Student: How does a binder grip a surface where charged, polar and greasy groups sit side by side? My target is a heavy metal transporter from Pandoraea, possibly just one domain of it, and my binder is a nanobody.

Target sequence: MIGSRQKGYRSSGSPPDSPNLEPVGQLLKEYIMQVQVEGMSCGHCVKAVTRAITERDAAAKVNVDLGAGRVDVDSRLSPAEVTAAIADAGYTVKGTN

Starting nanobody: QVQLVESGGGVVQAGGSLRLSCAASGSDGRMVYAAWYRQAPGNVRRLVAAIDIDDGNTNYEDSVRGRFTISRDNAENTVSLQMNSLKPEDTAIYYCNVMFDESGKGYFYNSWGQGTQVTVSS

The two are predicted to dock like this:
Amino acid sequence: MIGSRQKGYRSSGSPPDSPNLEPVGQLLKEYIMQVQVEGMSCGHCVKAVTRAITERDAAAKVNVDLGAGRVDVDSRLSPAEVTAAIADAGYTVKGTN
Amino acid sequence: QVQLVESGGGVVQAGGSLRLSCAASGSDGRMVYAAWYRQAPGNVRRLVAAIDIDDGNTNYEDSVRGRFTISRDNAENTVSLQMNSLKPEDTAIYYCNVMFDESGKGYFYNSWGQGTQVTVSS
């Protein structure tokens, strides 16, 4: 049985005159903040960064890729608040997405 | 992926004791850090106790120091909170938070349990 699926607005739509091709909120996307952090070289650093974030949002989910220096944060905190938490832990944020 | 299950909560009279447990299942990583948080009615979730699994260092909120003990059992992949000399102000939902190192690859993540109620009556 072949169901008719709307995979959103495939690129076949013409952008100039047809606003009906806009995505109608059917895109599913995780709201995960990605933060590049300088100076994380060991497990102590990861624990410190994670605790700094969860102390400000105890429901936060934090993933750290130590080799890449990247921290993924699913939290109610804004990028500025996450950056402040990491700075308070003693680490420098190089960028956020 | 990983599931954390808290147990050991309940109703106890002031001065009594409870032991909370947080058991990890479905984990593909090594536990490296564990903590208990609590949330009293009308308050934010706050850190109660934490343990660094690698060096054994512990950290406690001042109000529970000397009464509560966080520990872990390597054989059971379990973190426990022994709570002695309980007071009515210890009444809260207690949550465990555990950090894992995915297969030793340097990819770390934390996970939360769903909470267990502790009620201390006078």

Tutor: It has to cover the greasy groups while compensating the polar ones for the water they lose. All structures and binding effects here come from computer prediction, with no laboratory measurement. Numbering runs sequentially along each chain, without an antibody scheme, and mutations are always in the binder. The starting design, the current lead for now, has no reliable pose, so its residues have no known partners.

Student: The first candidate has Asp54 to Ile in CDR2, with Gly106 to Ser and Tyr107 to Phe in CDR3. How does it fare?

Tutor: It is a predicted loss. Its placement is also uncertain, so no contacts explain why.

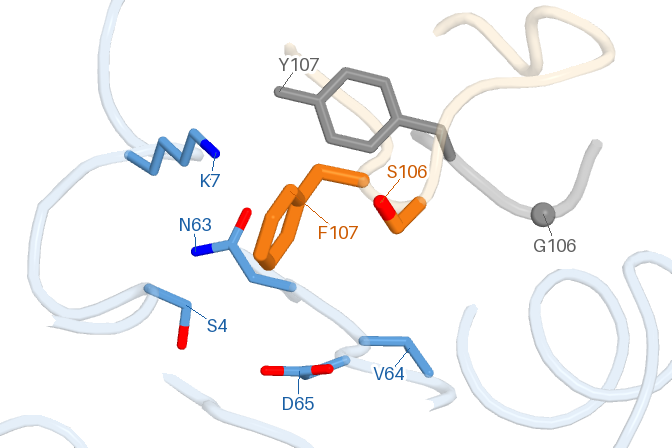
Tyr107 to Phe and Gly106 to Ser near target Asn63, Val64 and Asp65, with the old binder overlaid on the new pose, old side chains gray, new ones orange and target residues blue. Here and below, any dashes link polar atoms that lie close in one sampled model; some don't hold up in repeat predictions, and the text doesn't count them.

Student: What about Asp52 to Leu in CDR2, with Phe108 to Pro and Tyr109 to Lys in CDR3?

Tutor: That is expected to be a weaker binder, still without a dependable pose. Proline lacks a backbone NH for hydrogen bonding, but nothing shows that this is the cause.

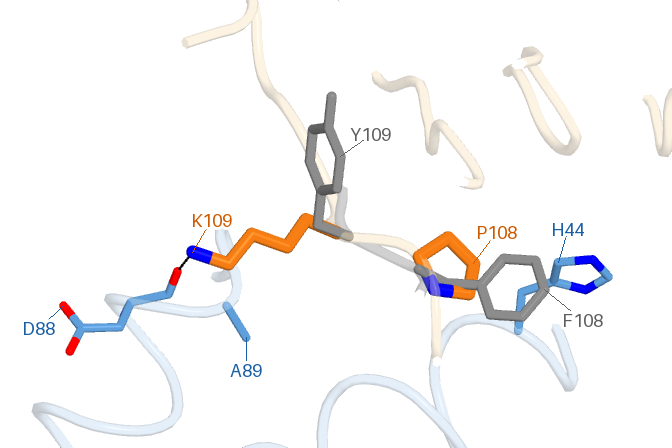
Phe108 to Pro and Tyr109 to Lys, overlaid near target His44, Asp88 and Ala89.

Student: And Asp52 to Gln, with Met99 to Ser and Gly106 to Trp in CDR3?

Tutor: Another predicted loss. Tryptophan offers much more surface than glycine, yet no settled interface emerges.

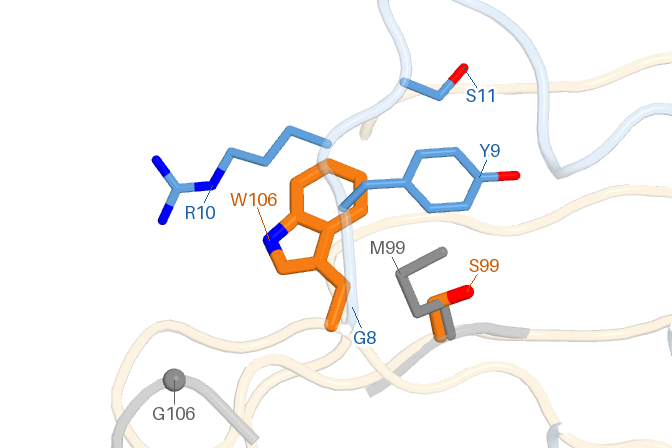
Gly106 to Trp and Met99 to Ser, overlaid near target Tyr9, Arg10 and Ser11.

Student: Suppose three neighboring aromatics become more polar: Tyr107 to Asn, Phe108 to His and Tyr109 to Asn.

Tutor: The candidate is expected to bind more weakly. Less greasy surface might matter, though its position is too uncertain to tell.

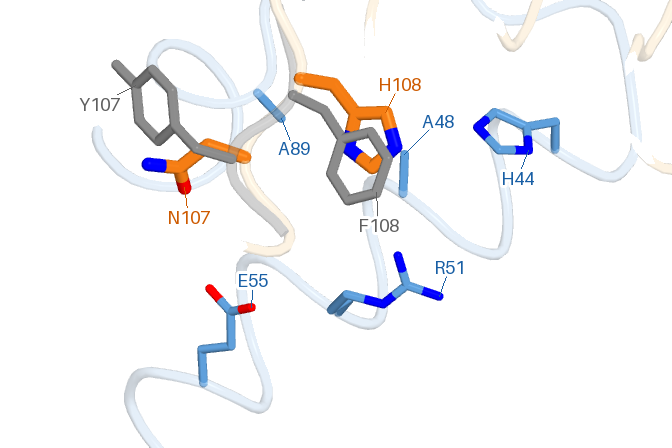
Phe108 to His and Tyr107 to Asn, overlaid near target His44, Arg51 and Glu55.

Student: Next come Asn59 to Ser in CDR2, with Met99 to Gln and Asn110 to Trp in CDR3.

Tutor: They give a predicted loss, with no trustworthy contacts to account for it.

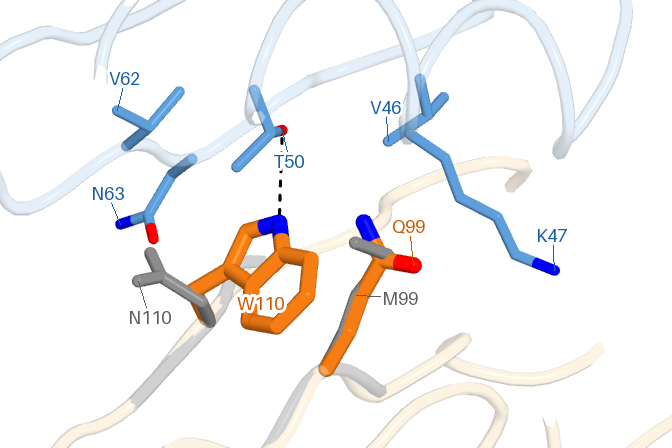
Asn110 to Trp and Met99 to Gln, overlaid near target Val46, Thr50 and Val62.

Student: What of Val32 to Leu in CDR1, Asp54 to Ser and Asn110 to Gln?

Tutor: These modest changes in size and charge are expected to make a weaker binder. The pose remains unresolved.

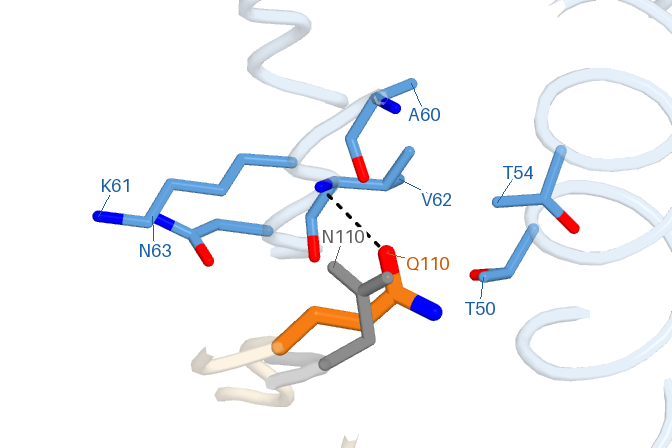
Asn110 to Gln near target Thr50, Thr54 and Val62.

Student: And Asp54 to Tyr, Phe108 to Gln and Asn110 to Leu?

Tutor: A loss is predicted here too, again without a firm placement. The starting design remains the current lead.

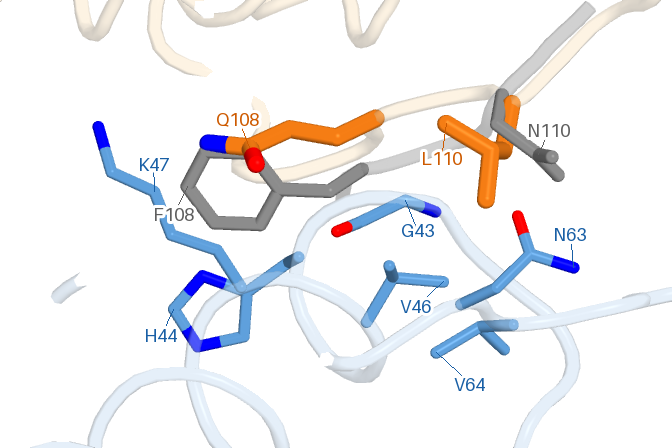
Phe108 to Gln and Asn110 to Leu, overlaid near target Val46, Lys47 and Val64.

Student: How about Asp54 to Glu, Met99 to Leu and Tyr107 to Ile?

Tutor: This is a predicted gain, and it becomes the current lead. A pose now emerges against a target helix and the strand beside it. Glu54 forms a salt bridge with target Lys47, Leu99 rests against the helix at Val46, Lys47 and Thr50, and Ile107 lies against target Asp65. Leucine is less flexible than methionine and may fit the helix better, but the three mutations arrive together, so none can claim the credit.

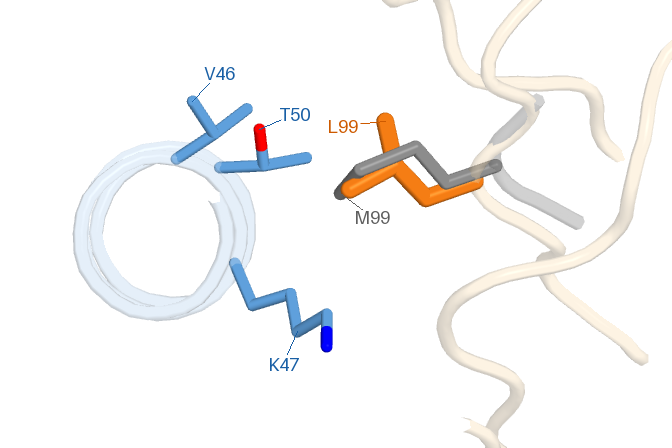
Met99 to Leu beside target Val46, Lys47 and Thr50.

Student: Now take Asp101 to Glu, Ile107 to Thr and Asn110 to Met, all in CDR3. Asp101 has no lasting contact, Ile107 touches target Asp65, and Asn110 hydrogen-bonds to the target backbone at Ala60 and Val62.

Tutor: Predicted binding is essentially unchanged, so the current lead stays. Glu101 finds no partner, and Thr107 still touches Asp65. Met110 keeps a backbone-to-backbone bond with Val62 and trades the side-chain bonds for packing against target Thr50, Thr54, Lys61 and Val62. Binder Phe108 gains contact with target Val64, while Leu99 loses Val46. These exchanges may simply cancel.

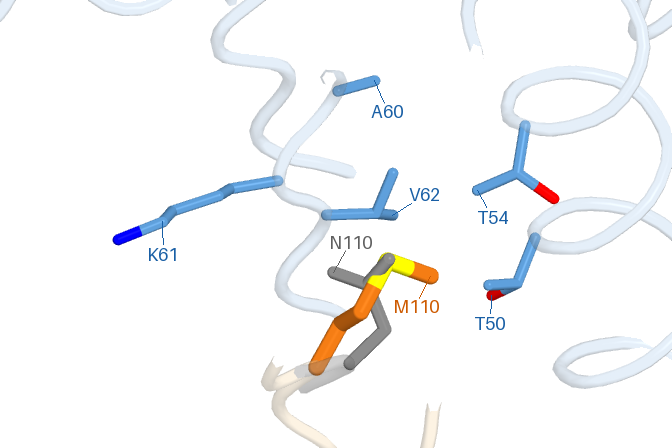
Asn110 to Met among target Thr50, Thr54, Ala60, Lys61 and Val62.

Student: What if Asn110 to Met comes with Tyr33 to Gln in CDR1 and Glu54 to Asp? Tyr33 leans on target Lys47 and Arg51, Glu54 pairs with Lys47, and Asn110 has those same backbone partners.

Tutor: The predicted gain is large, and all three carry forward in the current lead. Gln33 keeps the Lys47 contact and hydrogen-bonds to target Thr50 and Arg51, while Asp54 retains the salt bridge. Met110 packs as in the previous candidate and adds a backbone hydrogen bond to target Asn63. Leu99 loses target Val46, and framework Trp112 loses target Thr54. Glutamine plausibly suits this polar helix face better than a ring does. Met110 brought no net gain with other companions, so the combination may matter.

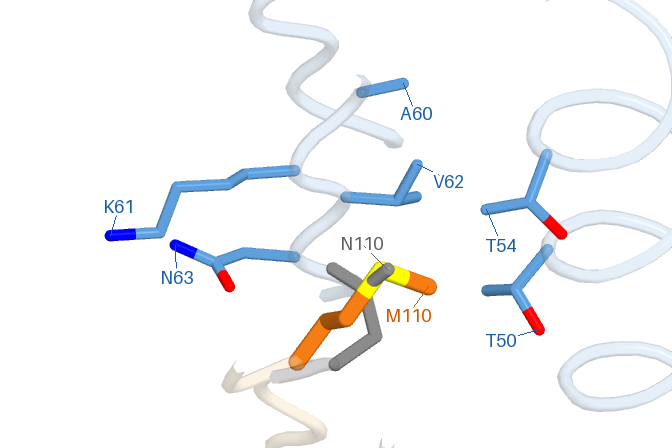
Asn110 to Met beside target Thr50, Thr54, Val62 and Asn63.

Student: Consider Gln33 to Tyr, Asp54 to Gln and Leu99 to Asp. Gln33 and Asp54 make the contacts you just described, and Leu99 covers target Lys47 and Thr50.

Tutor: That is expected to be a far weaker binder, with no reliable pose. An earlier lead docks with Tyr33, so tyrosine alone seems an unlikely explanation for losing the pose. Removing the charge at 54 and burying one at 99 could both hurt.

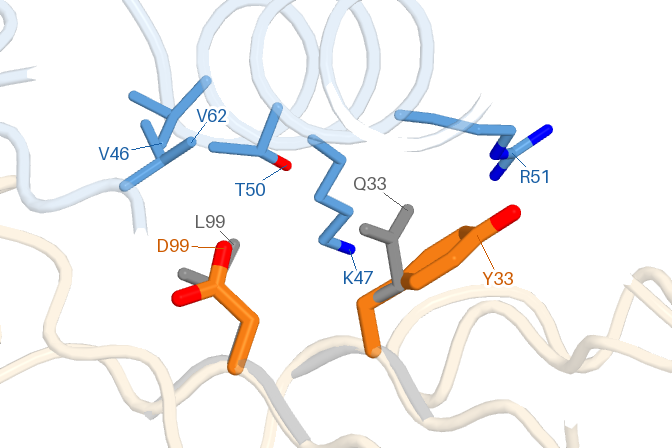
Gln33 to Tyr and Leu99 to Asp, laid onto the earlier pose near target Lys47, Thr50 and Arg51.

Student: Then Asp54 to Ala, Leu99 to Val and Phe108 to Tyr? Asp54 and Leu99 face the helix as before. Phe108 nestles against target Val46, Val64 and Leu66, with a backbone bond to Val64.

Tutor: The predicted loss is large, and the pose dissolves. Alanine cannot form the salt bridge, valine has less reach, and tyrosine brings a hydroxyl toward a greasy patch. Any of these could contribute.

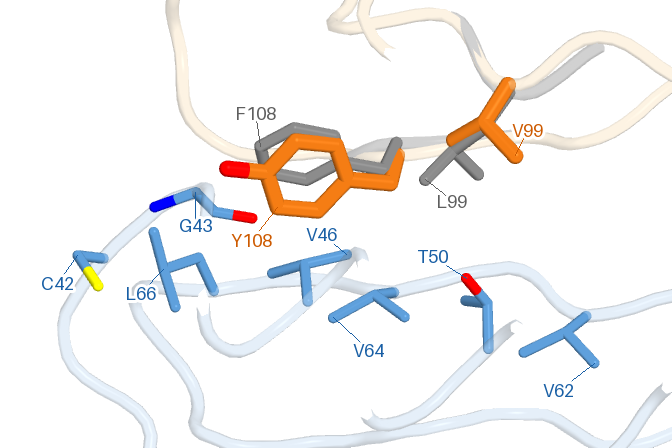
Phe108 to Tyr and Leu99 to Val, laid onto the earlier pose near target Val46, Thr50, Val64 and Leu66.

Student: What about Asp52 to Tyr, Asp54 to Leu and Phe108 to Arg? Both aspartates form salt bridges with target Lys47, Asp52 also packs against it, and Phe108 occupies that patch.

Tutor: A much weaker binder is expected, with no definite placement. The lysine loses both acidic partners while a positive charge arrives at a hydrophobic spot, and probably neither is welcome.

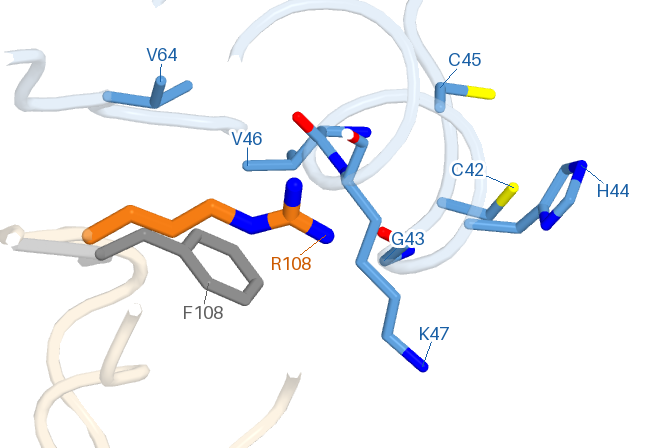
Phe108 to Arg, laid onto the earlier pose near target Val46, Lys47 and Val64.

Student: And Asp54 to Asn, Leu99 to Tyr and Tyr109 to Phe? The first two touch target Lys47, Leu99 also meets Thr50, and Tyr109 only grazes target Val62 and Asn63.

Tutor: Again the predicted loss is large and the pose uncertain. Asparagine keeps aspartate's shape without its charge, which hints that charge matters, although tyrosine at 99 could also crowd the helix.

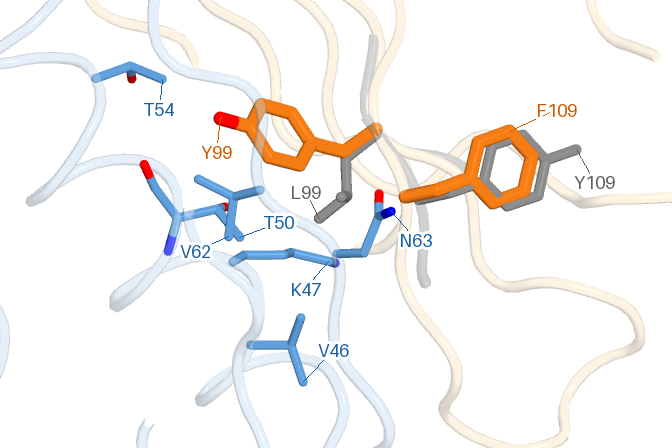
Leu99 to Tyr and Tyr109 to Phe, laid onto the earlier pose near target Lys47, Thr50, Val62 and Asn63.

Student: Next are Phe100 to Leu, Asp101 to Glu and Tyr109 to Gln, all in CDR3. The first two have no steady target partner, and Tyr109 has just that glancing contact.

Tutor: This is expected to be a stronger binder, and it takes over as the current lead. Leu100 and Glu101 remain unpartnered, and Gln109 merely brushes target Val62 and Asn63. The contacts do not explain the gain, though an effect on loop shape is possible.

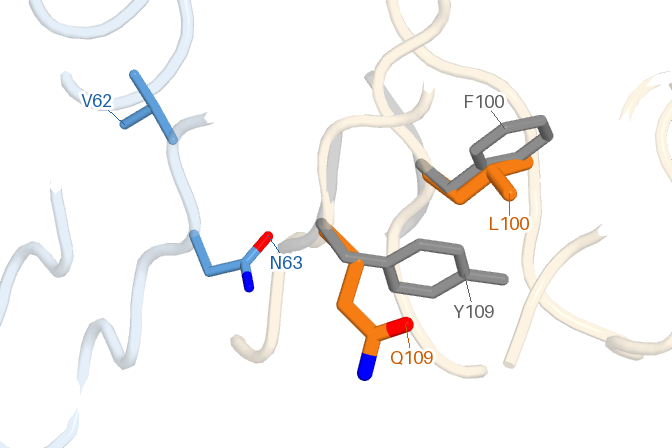
Tyr109 to Gln and Phe100 to Leu, with target Val62 and Asn63.

Student: What happens with Glu102 to Asn, Gly106 to Asn and Ile107 to Thr? Glu102 in CDR3 has no regular partner, Gly106 bonds backbone to backbone with target Leu66, and Ile107 touches target Asp65.

Tutor: Predicted binding holds roughly level, so these are not kept. Asn102 stays free, Asn106 preserves the backbone bond and adds packing against Leu66, and Thr107 still meets Asp65. This stretch seems tolerant, perhaps because backbone pairing does much of the work.

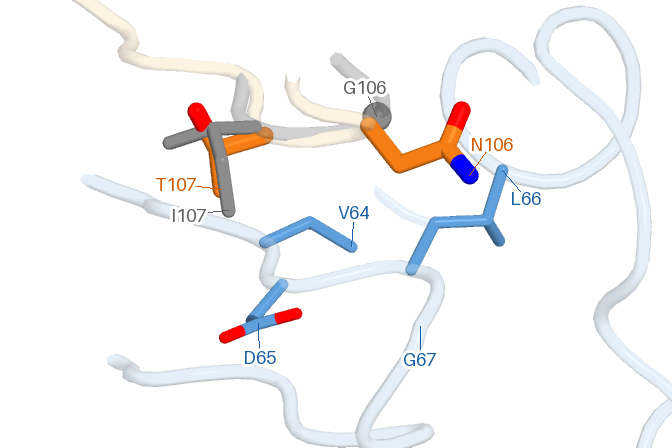
Gly106 to Asn and Ile107 to Thr beside target Val64, Asp65 and Leu66.

Student: How about Val32 to Trp, Phe108 to Leu and Gln109 to Asn? Val32 touches target Lys47 and hydrogen-bonds to it through its backbone. Phe108 now covers target Val46 and Leu66 while bonding to Val64, and Gln109 skims Val62 and Asn63.

Tutor: The result is a large predicted loss, although a pose survives. Leu108 and Asn109 keep their predecessors' partners, but Trp32 leaves Lys47 for target Gly43 and His44. Asp52 gains a salt bridge with target Arg51, and Asp54 reaches His44. Leu99 shifts from target Thr50 to Val46, and Met110 loses its bond to Asn63. The bulky tryptophan may displace the binder, or leucine may fill the patch less well.

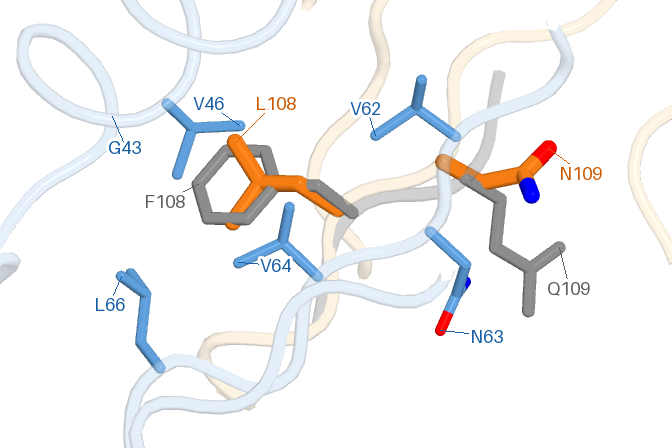
Phe108 to Leu and Gln109 to Asn near target Val46, Asn63, Val64 and Leu66.

Student: And Asp54 to Thr, Asn59 to Ser and Phe108 to Glu? Asp54 pairs with target Lys47, Asn59 has no stable contact, and Phe108 sits as before.

Tutor: That is expected to be a much weaker binder, lacking a credible pose. Breaking the salt bridge and putting an acid against hydrophobic residues are both plausible reasons.

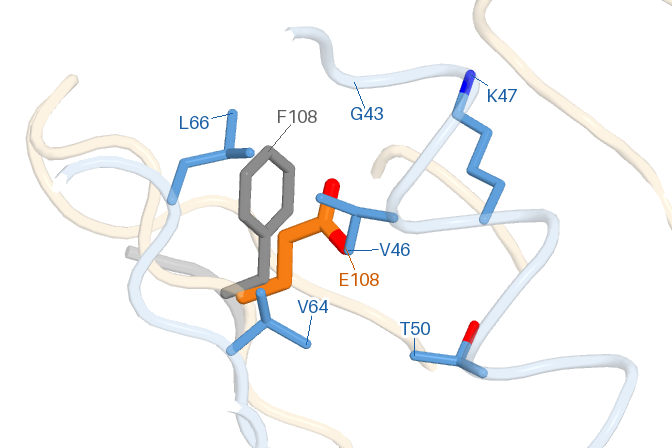
Phe108 to Glu, laid onto the earlier pose near target Val46, Val64 and Leu66.

Student: Which design comes out best overall?

Tutor: The current lead, with a confident modelled interface and a large predicted gain over the start. It carries Tyr33 to Gln, Met99 to Leu, Phe100 to Leu, Asp101 to Glu, Tyr107 to Ile, Tyr109 to Gln and Asn110 to Met, with aspartate restored at 54.

Final nanobody: QVQLVESGGGVVQAGGSLRLSCAASGSDGRMVQAAWYRQAPGNVRRLVAAIDIDDGNTNYEDSVRGRFTISRDNAENTVSLQMNSLKPEDTAIYYCNVLLEESGKGIFQMSWGQGTQVTVSS

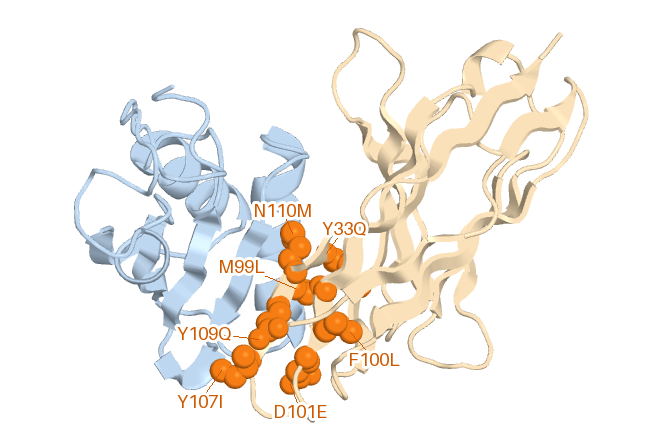
The whole final complex, with the target pale blue, the binder pale orange and side chains that differ from the start as orange spheres.

Student: So what does this target want from a binder?

Tutor: The predictions favor surrounding target Lys47 with acids at binder positions 52 and 54, a compact Val32, and a polar Gln33 that hydrogen-bonds to target Thr50. Leu99 supplies a medium-sized hydrophobic contact on that helix.

They also favor pairing CDR3 with the target strand, through backbone bonds from Gly106, Phe108 and Met110 to Leu66, Val64 and Val62 respectively. Phe108 covers target Val46 and Leu66, while the long, nonpolar Met110 reaches between strand and helix. Framework Tyr37 hydrogen-bonds to target Thr54, and binder Arg45 and Trp112 meet the target loop around Ala58. Positions 101, 102, 106, 107 and 109 appear more forgiving.

The models disfavor removing either acid, replacing Phe108, putting bulk at 32, or making 99 smaller, charged or aromatic. Each of those changes comes bundled with others, so the individual rules remain inferences.